# Mutations in an antibody Fv against a bacterial PIN domain-containing protein

The target, a bacterial PIN domain-containing protein, has the sequence: MQNVALIDSGPVVALFNTNDRFHKSTYKFIKSYKGSLFSSWPVVTEVVYLLSFSIDAQSDFLEWIERGSIQILDIQLEDLRYIKTRMKKYSDLSMDLADASLMCIAERQGIERIISIDSDFSIYKTLKGKFLQNLLKV

The starting Fv has the sequence: VH: EVTLKESGPALVKPTQTLTLTCTFSGFSYSRATGEAGWIRQPPGKALEWLANIDSDDDKYYNPSLKNRLTISKDTSKNQVVLTMTNMDPVDTATYYCARYTLADDVVWGQGTMVTVSS VL: DIQMTQSPSSLSASVGDRVTITCLASEDLYNRLAWYQQKPGKAPKLLIYAADYLDSGVPSRFSGSGSGTDYTLTISSLQPEDFATYYCQQYDSDVWTFGGGTKVEIK

Structure prediction before any mutation:
């Protein structure tokens, strides 16, 4: 079985912000994680915004991508129909573009696992009615 | 540009305690993730890892030396400190500090030669 | 801790030769293996990380390969500046281990 997972903005911010309450648990988890990591450009944009307190933190994050620690997948124009539908379906949880883009990639790539601090991924379902398995226990 | 510089005594007598300081320049260590640590190399011999400290202040030691080693950091001074007790002539080596990032990058200091002799 | 066996301990080669250096780990490293080049009096320089990623500025004649417990550094056409000592290092566990080194000398 291919060992692959998506990663959400929360854990990435926790990795690159040493004052984050989840820094220690996320750092230990990622350091020991043996598989491939995937995310989306909307997640990258959100993380850069959330790390705006430090250009050094932003640079370290971008270097992490550049050196191949995580692979970033595109969202295409044809994905917007799916994304709009999911954001509307989960509007009560304020599903944002970053969350919706990860669900989109999960559907397209057949990825069933996610690393997230956000409990909302325990509610988001794929089109086949299944939850992504969250690997991070916080 | 991130740089590292080791400082400490060049000569130590047997049984004494060695204290080495690594000072980081070019970024704020208080904000940085990843690990910092120490590696030594006796003249003409292989590299030997000594200790690391991570961003959460967790510490990891070479098991063969762990009773002699203490690593700590002072993020306000951008420093990592190694203490090695009960020095012996076999501990004569060049001591390097290094910083490892989550991106698997590494930056080495120039190293400092420590001679242990009477 | 993870034992690293690097071979050969030394080799002699001519400019233009293909050089292969191996590292064997006592357990799966999940590609968390680096290769370093060290010249006399200098700190080690990172060549390869994550088993097969070239560090920035490293010439393409250097390549890393392998998986699991078996890893290889290859220099496809040895150049005069490549005469150095090479080390592998595992960083999969909290206790890091270097190989014993391979000295590459001019024939």
């Amino acid at each position: 079985m291919q060992n692959v997972a998506l990663i959400d903005s929360g854990p990435v911010v926790a990795l690159f912000n040493t004052n984050d309450r989840f820094h220690k648990s996320t750092y230990k988890f990622i350091k020991s994680y043996k598989g491939s990591l995937f995310s989306s450009w909307p997640v990258v944009t959100e993380v850069v915004y959330l790390l705006s307190f430090s250009i050094d933190a932003q640079s370290d994050f971008l270097e992490w991508i550049e050196r191949g620690s995580i692979q970033i997948l595109d969202i295409q124009l044809e994905d917007l129909r799916y994304i709009k539908t999911r954001m509307k379906k989960y509007s009560d949880l304020s599903m944002d573009l970053a969350d919706a883009s990860l669900m989109c990639i999960a559907e397209r790539q057949g990825i069933e696992r996610i690393i997230s601090i956000d409990s909302d991924f325990s509610i988001y379902k794929t089109l086949k009615g299944k939850f992504l398995q969250n690997l991070l226990k916080v | 540009e991130v740089t590292l510089k080791e400082s400490g005594p060049a000569l130590v007598k047997p049984t004494q305690t060695l204290t080495l300081t690594c000072t980081f320049s070019g970024f704020s260590y208080s904000r940085a993730t990843g690990e910092a640590g120490w590696i030594r190399q006796p003249p003409g011999k292989a590299l030997e890892w000594l200790a690391n400290i991570d961003s959460d202040d967790d510490k990891y030691y070479n098991p063969s030396l762990k009773n002699r080693l203490t690593i700590s950091k002072d993020t306000s001074k951008n420093q990592v400190v190694l203490t090695m007790t009960n020095m012996d002539p076999v501990d004569t080596a060049t001591y390097y500090c290094a910083r490892y990032t989550l991106a698997d990058d590494v930056v080495w200091g120039q190293g400092t030669m420590v001679t242990v002799s009477s | 801790d993870i034992q690293m066996t690097q071979s050969p301990s030394s080799l002699s080669a001519s400019v233009g030769d293909r050089v292969t250096i191996t590292c064997l780990a006592s357990e799966d490293l999940y590609n968390r293996l680096a290769w370093y080049q060290q010249k006399p009096g200098k700190a080690p320089k990172l060549l390869i990380y994550a088993a097969d990623y070239l560090d920035s500025g490293v010439p393409s004649r250097f390549s890393g390969s392998g998986s699991g417990t078996d890893y290889t550094l290859t220099i496809s056409s040895l150049q005069p500046e490549d005469f150095a000592t090479y080390y592998c290092q595992q960083y999969d566990s909290d206790v890091w281990t270097f190989g014993g080194g391979t000295k590459v000398e001019i024939k």

The site is mostly helical, with hydrophobic residues (L15, F16, Y27, W64) amid basic ones (K24, K28, K31, K34, R67) and a few acidic ones. The heavy-chain loops cover most of it, while the light chain meets the regions around K34 and R67. Binder residues are labelled heavy or light, and unlabelled residues belong to the target. Numbering is sequential along each chain. All structures and effects on binding described here are predicted, not measured in a laboratory.

## Heavy R31F

Heavy R31, in CDR-H1, only grazes T18, N19 and F53. Phenylalanine here leaves the predicted stability of the complex about unchanged, and the starting design remains the running best. The ring finds no lasting partner, which probably explains the lack of effect.

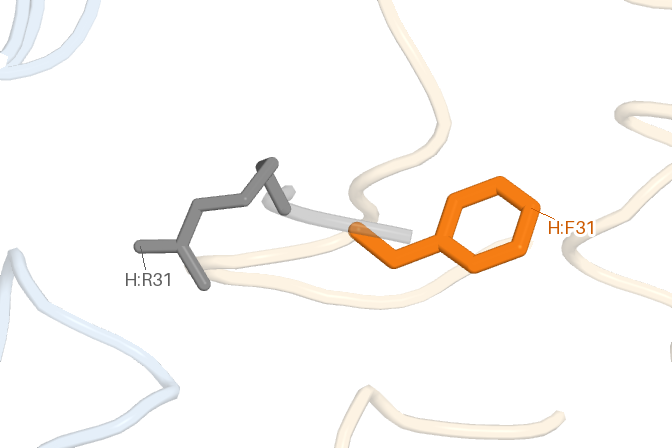
Heavy R31F, with the old binder overlaid on the new pose, the old side chain gray and the new one orange; target residues, blue in close-ups, are too distant to appear. Each close-up shows one of several predicted models, with close polar atoms joined by dashes; some don't hold up in repeat predictions, and the text doesn't count them.

## Heavy L102N

Heavy L102, in CDR-H3, rests against L15, F16 and Y27. Mutation to asparagine is predicted to yield a far looser binder. The candidate cannot be placed reliably on the target, but a polar amide presumably makes a poor partner for this hydrophobic patch.

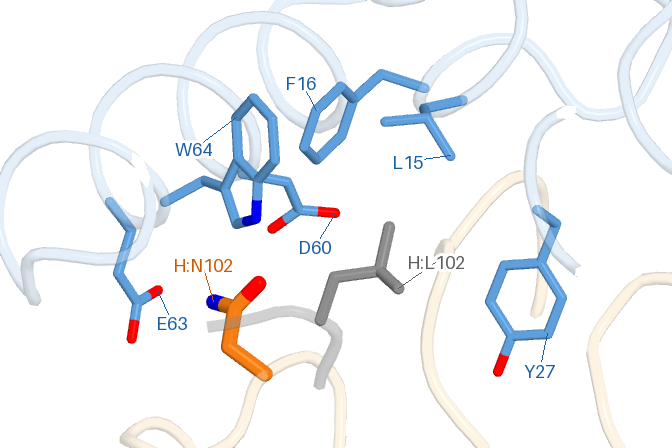
Heavy L102N overlaid on the earlier pose, with target L15, F16, Y27 and W64.

## Heavy A103L

Heavy A103 lies against E63, W64 and R67, and its backbone hydrogen-bonds to R67. Modelling leucine here suggests much poorer binding. No trustworthy binding mode emerges, possibly because a space suited to a methyl group cannot hold leucine.

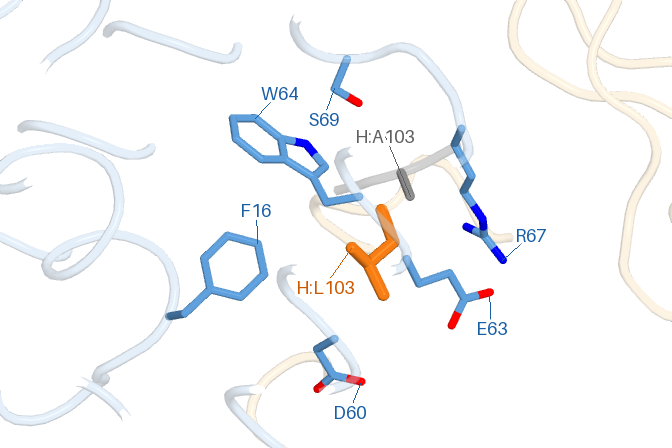
Heavy A103L with target F16, E63, W64 and R67.

## Heavy D105Y

Heavy D105, also in CDR-H3, leans on R67 and forms a salt bridge with it, close to the like-charged E63. The predicted consequence of tyrosine is a large loss of binding. The ring makes no stable target contact, and the salt bridges from heavy E35 to K31 and heavy D54 to K28 disappear. Its bulk may shift the interface in ways that new contacts elsewhere cannot offset.

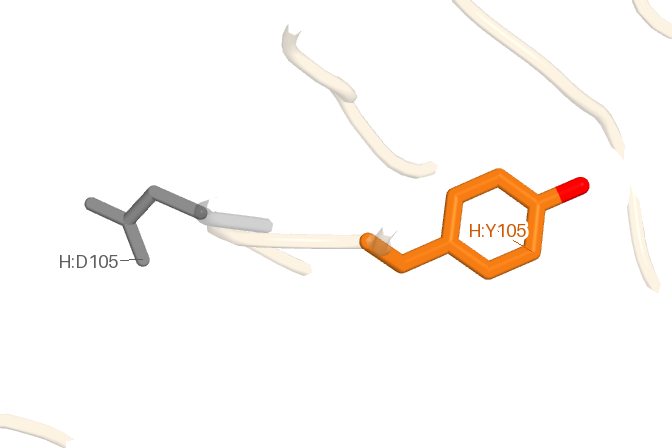
Heavy D105Y, with the old binder overlaid on the new pose and no target residue near enough to draw.

## Heavy D56Y

Heavy D56, in CDR-H2, sits against K24. Tyrosine at this position reduces predicted binding. It touches H23, K24 and Y27 and hydrogen-bonds to H23 and the K24 backbone, but heavy T33 and heavy S55 lose their contacts with H23, and heavy L102 leaves F16. The large ring seems to gain its contacts at the expense of others.

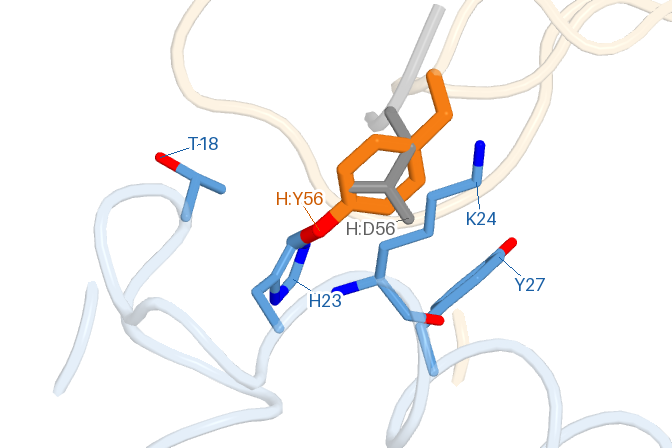
Heavy D56Y with target T18, H23, K24 and Y27.

## Heavy L102S

This candidate puts serine in place of the leucine that contacts L15, F16 and Y27. Predicted binding falls sharply, and the pose is uncertain. As with asparagine, the likely cause is the loss of nonpolar surface to bury against those residues.

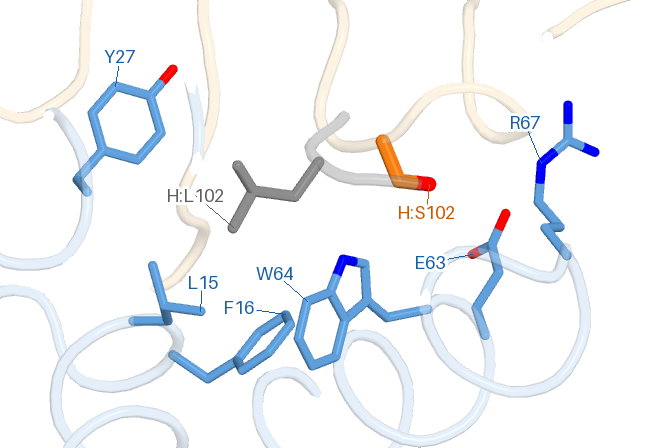
Heavy L102S overlaid on the earlier pose, with target L15, F16, Y27 and W64.

## Light Y53R

Light Y53, in CDR-L2, lies over G68. Arginine stabilizes the modelled complex, and this candidate becomes the running best. It keeps the G68 contact and adds hydrogen bonds to the backbone of R67 and G68, while heavy T33 gains contacts with L15 and Y27. A long, flexible hydrogen-bond donor plausibly suits the carbonyls exposed where a helix gives way to a loop.

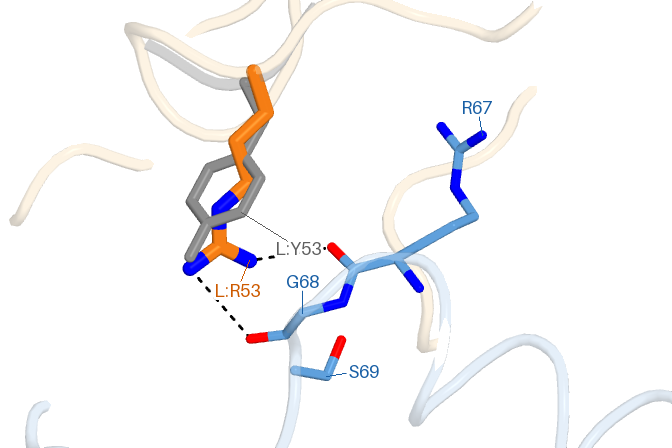
Light Y53R with target R67, G68 and S69.

## Heavy D56V

With light Y53R carried forward, heavy D56 still touches K24. Valine yields a tighter predicted binder and joins the running best. It contacts both K24 and Y27, suggesting that a compact hydrophobe fits the lysine's aliphatic stem and the aromatic ring without tyrosine's bulk. Polar contacts also rearrange: heavy D54 switches from K28 to K31, and heavy D58 loses its salt bridge to K24.

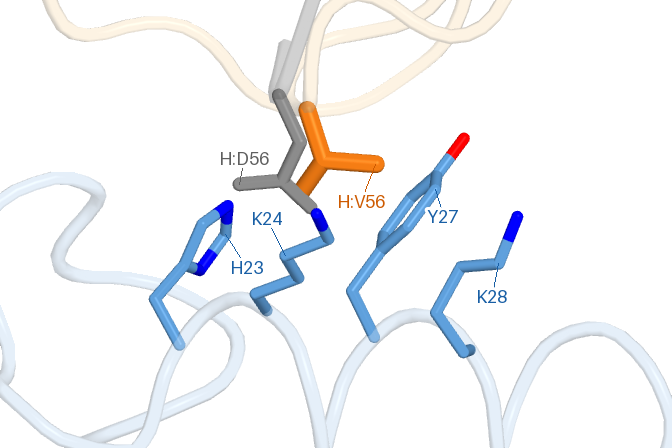
Heavy D56V with target H23, K24, Y27 and K28.

## Heavy S55F

Heavy S55, in CDR-H2, hydrogen-bonds to H23. The calculation for phenylalanine points to poorer binding than the running best. The ring cannot make that bond and settles on no target residue, so the mutation appears to give up a contact for nothing.

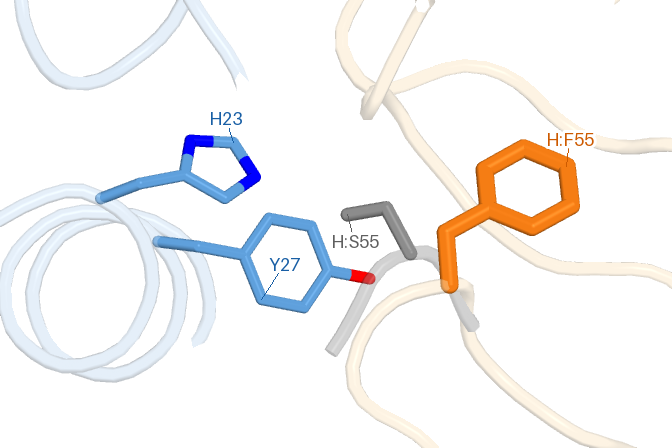
Heavy S55F with target H23 and Y27.

## Heavy D54S

Heavy D54 touches Y27 and forms a salt bridge with K31. Serine makes little difference to predicted complex formation and is not kept. It preserves the Y27 contact, and heavy T33 gains one with F16. The salt bridge therefore seems either dispensable or compensated.

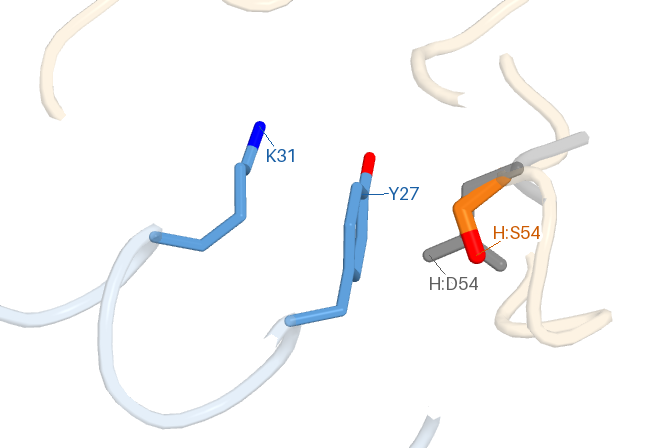
Heavy D54S with target Y27 and K31.

## Heavy V56I

Heavy V56 rests on K24 and Y27. Lengthening it to isoleucine does not appreciably alter computed binding, so valine stays. Isoleucine also reaches K28, but heavy D58 loses its salbridge to that lysine, and the two effects may cancel.

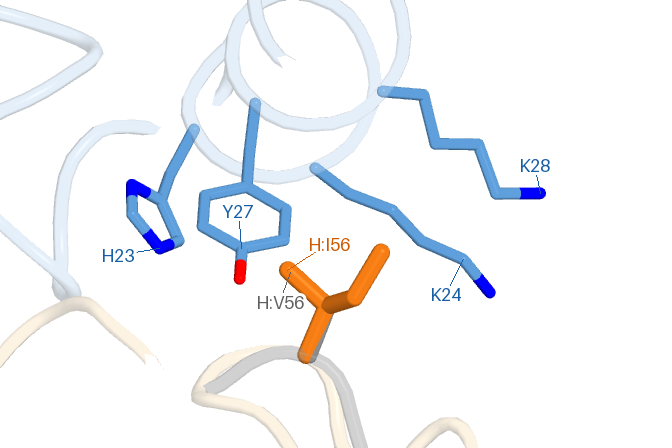
Heavy V56I with target H23, K24, Y27 and K28.

## Heavy D105Q

Heavy D105 pairs with R67 while lying near the acidic E63. With glutamine in place, predicted binding stays roughly level, and aspartate is retained. Glutamine still touches R67 and hydrogen-bonds to E63, so relief of repulsion may balance the lost salt bridge.

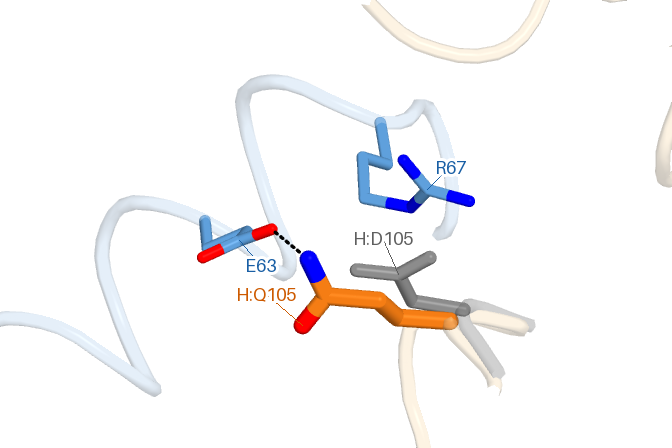
Heavy D105Q with target E63 and R67.

## Heavy F27K

Heavy F27, in CDR-H1, makes only glancing contact with target D56. Lysine leaves the modelled complex about as stable as before and is not adopted. Despite its complementary charge, it too merely brushes target D56. Changes elsewhere may offset one another, as heavy R31 gains a salt bridge to D60 and heavy D105 loses its own to R67.

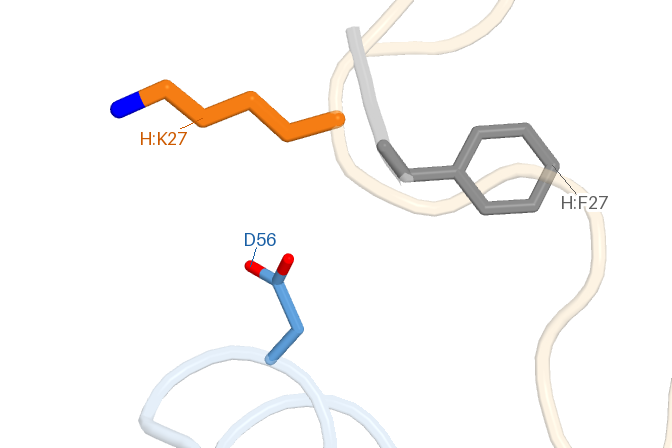
Heavy F27K with target D56.

## Heavy D105N

Asparagine replaces the aspartate beside R67 and E63, keeping its size but removing its charge. The expected result is a binder comparable to the running best, which stays as it is. Asparagine remains against R67 without a salt bridge, again implying that fit matters more here than charge.

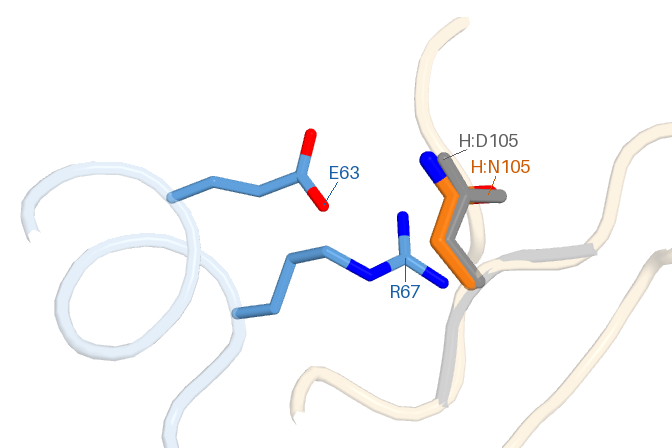
Heavy D105N with target E63 and R67.

## Heavy A103I

Isoleucine replaces the alanine nestled among E63, W64 and R67. The prediction indicates far poorer binding. Isoleucine touches the same residues, but the backbone hydrogen bond to R67 is lost, probably because the branched side chain pushes the loop out of position.

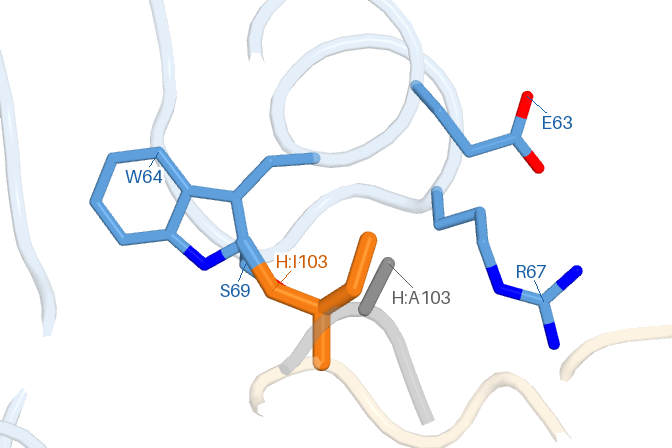
Heavy A103I with target E63, W64, R67 and S69.

## Heavy G34T

Heavy G34, in CDR-H1, scarcely reaches Y27. Threonine boosts predicted binding and is kept. It has no persistent target contact of its own, yet heavy R31 now engages target D56 and D60, and heavy A32 meets F16, although hydrogen bonds to T18, H23 and K31 are lost. The benefit is probably indirect, with threonine favoring a different loop shape from flexible glycine.

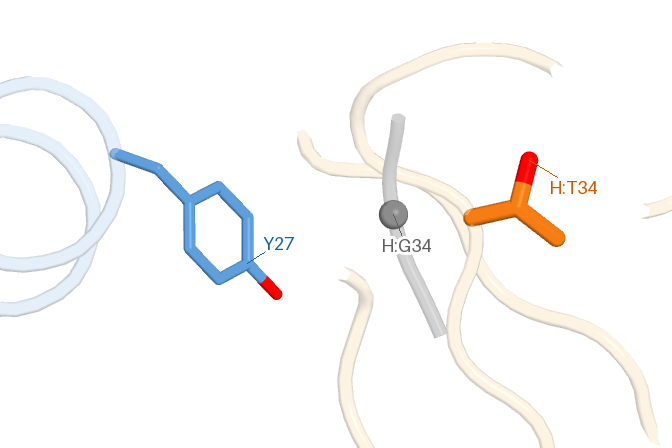
Heavy G34T with target Y27.

## Light Y53R, heavy D56V and heavy G34T together

The best design overall carries these three mutations. It is predicted to bind far better than the start, through a confidently modelled interface.

Its sequence is: VH: EVTLKESGPALVKPTQTLTLTCTFSGFSYSRATTEAGWIRQPPGKALEWLANIDSVDDKYYNPSLKNRLTISKDTSKNQVVLTMTNMDPVDTATYYCARYTLADDVVWGQGTMVTVSS VL: DIQMTQSPSSLSASVGDRVTITCLASEDLYNRLAWYQQKPGKAPKLLIYAADRLDSGVPSRFSGSGSGTDYTLTISSLQPEDFATYYCQQYDSDVWTFGGGTKVEIK

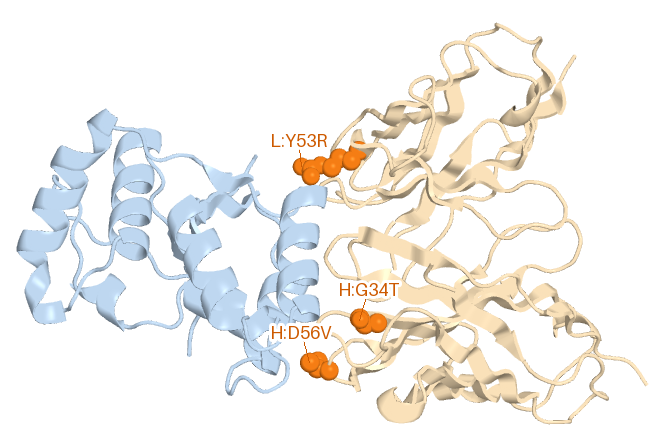
The final complex, with the target pale blue, the binder pale orange and the side chains that differ from the start as orange spheres.

The predictions favor an interface anchored by CDR-H3, with hydrophobic leucine at heavy 102 against L15 and Y27, and small alanine at heavy 103, whose backbone bonds to R67. Heavy 105 accepts aspartate, asparagine or glutamine. Around this core they favor arginine at light 53 to reach the target backbone, valine or isoleucine at heavy 56 against K24 and Y27, and threonine at heavy 34, apparently to position CDR-H1. Acidic binder residues complement the target's lysines and R67, although the charge at either heavy 54 or heavy 105 can go at little predicted cost.

The modelled penalties are largest for small polar residues at heavy 102, larger aliphatic ones at heavy 103 and tyrosine at heavy 105. The predictions also disfavor aromatic rings at heavy 55 and heavy 56, even where the ring adds contacts of its own.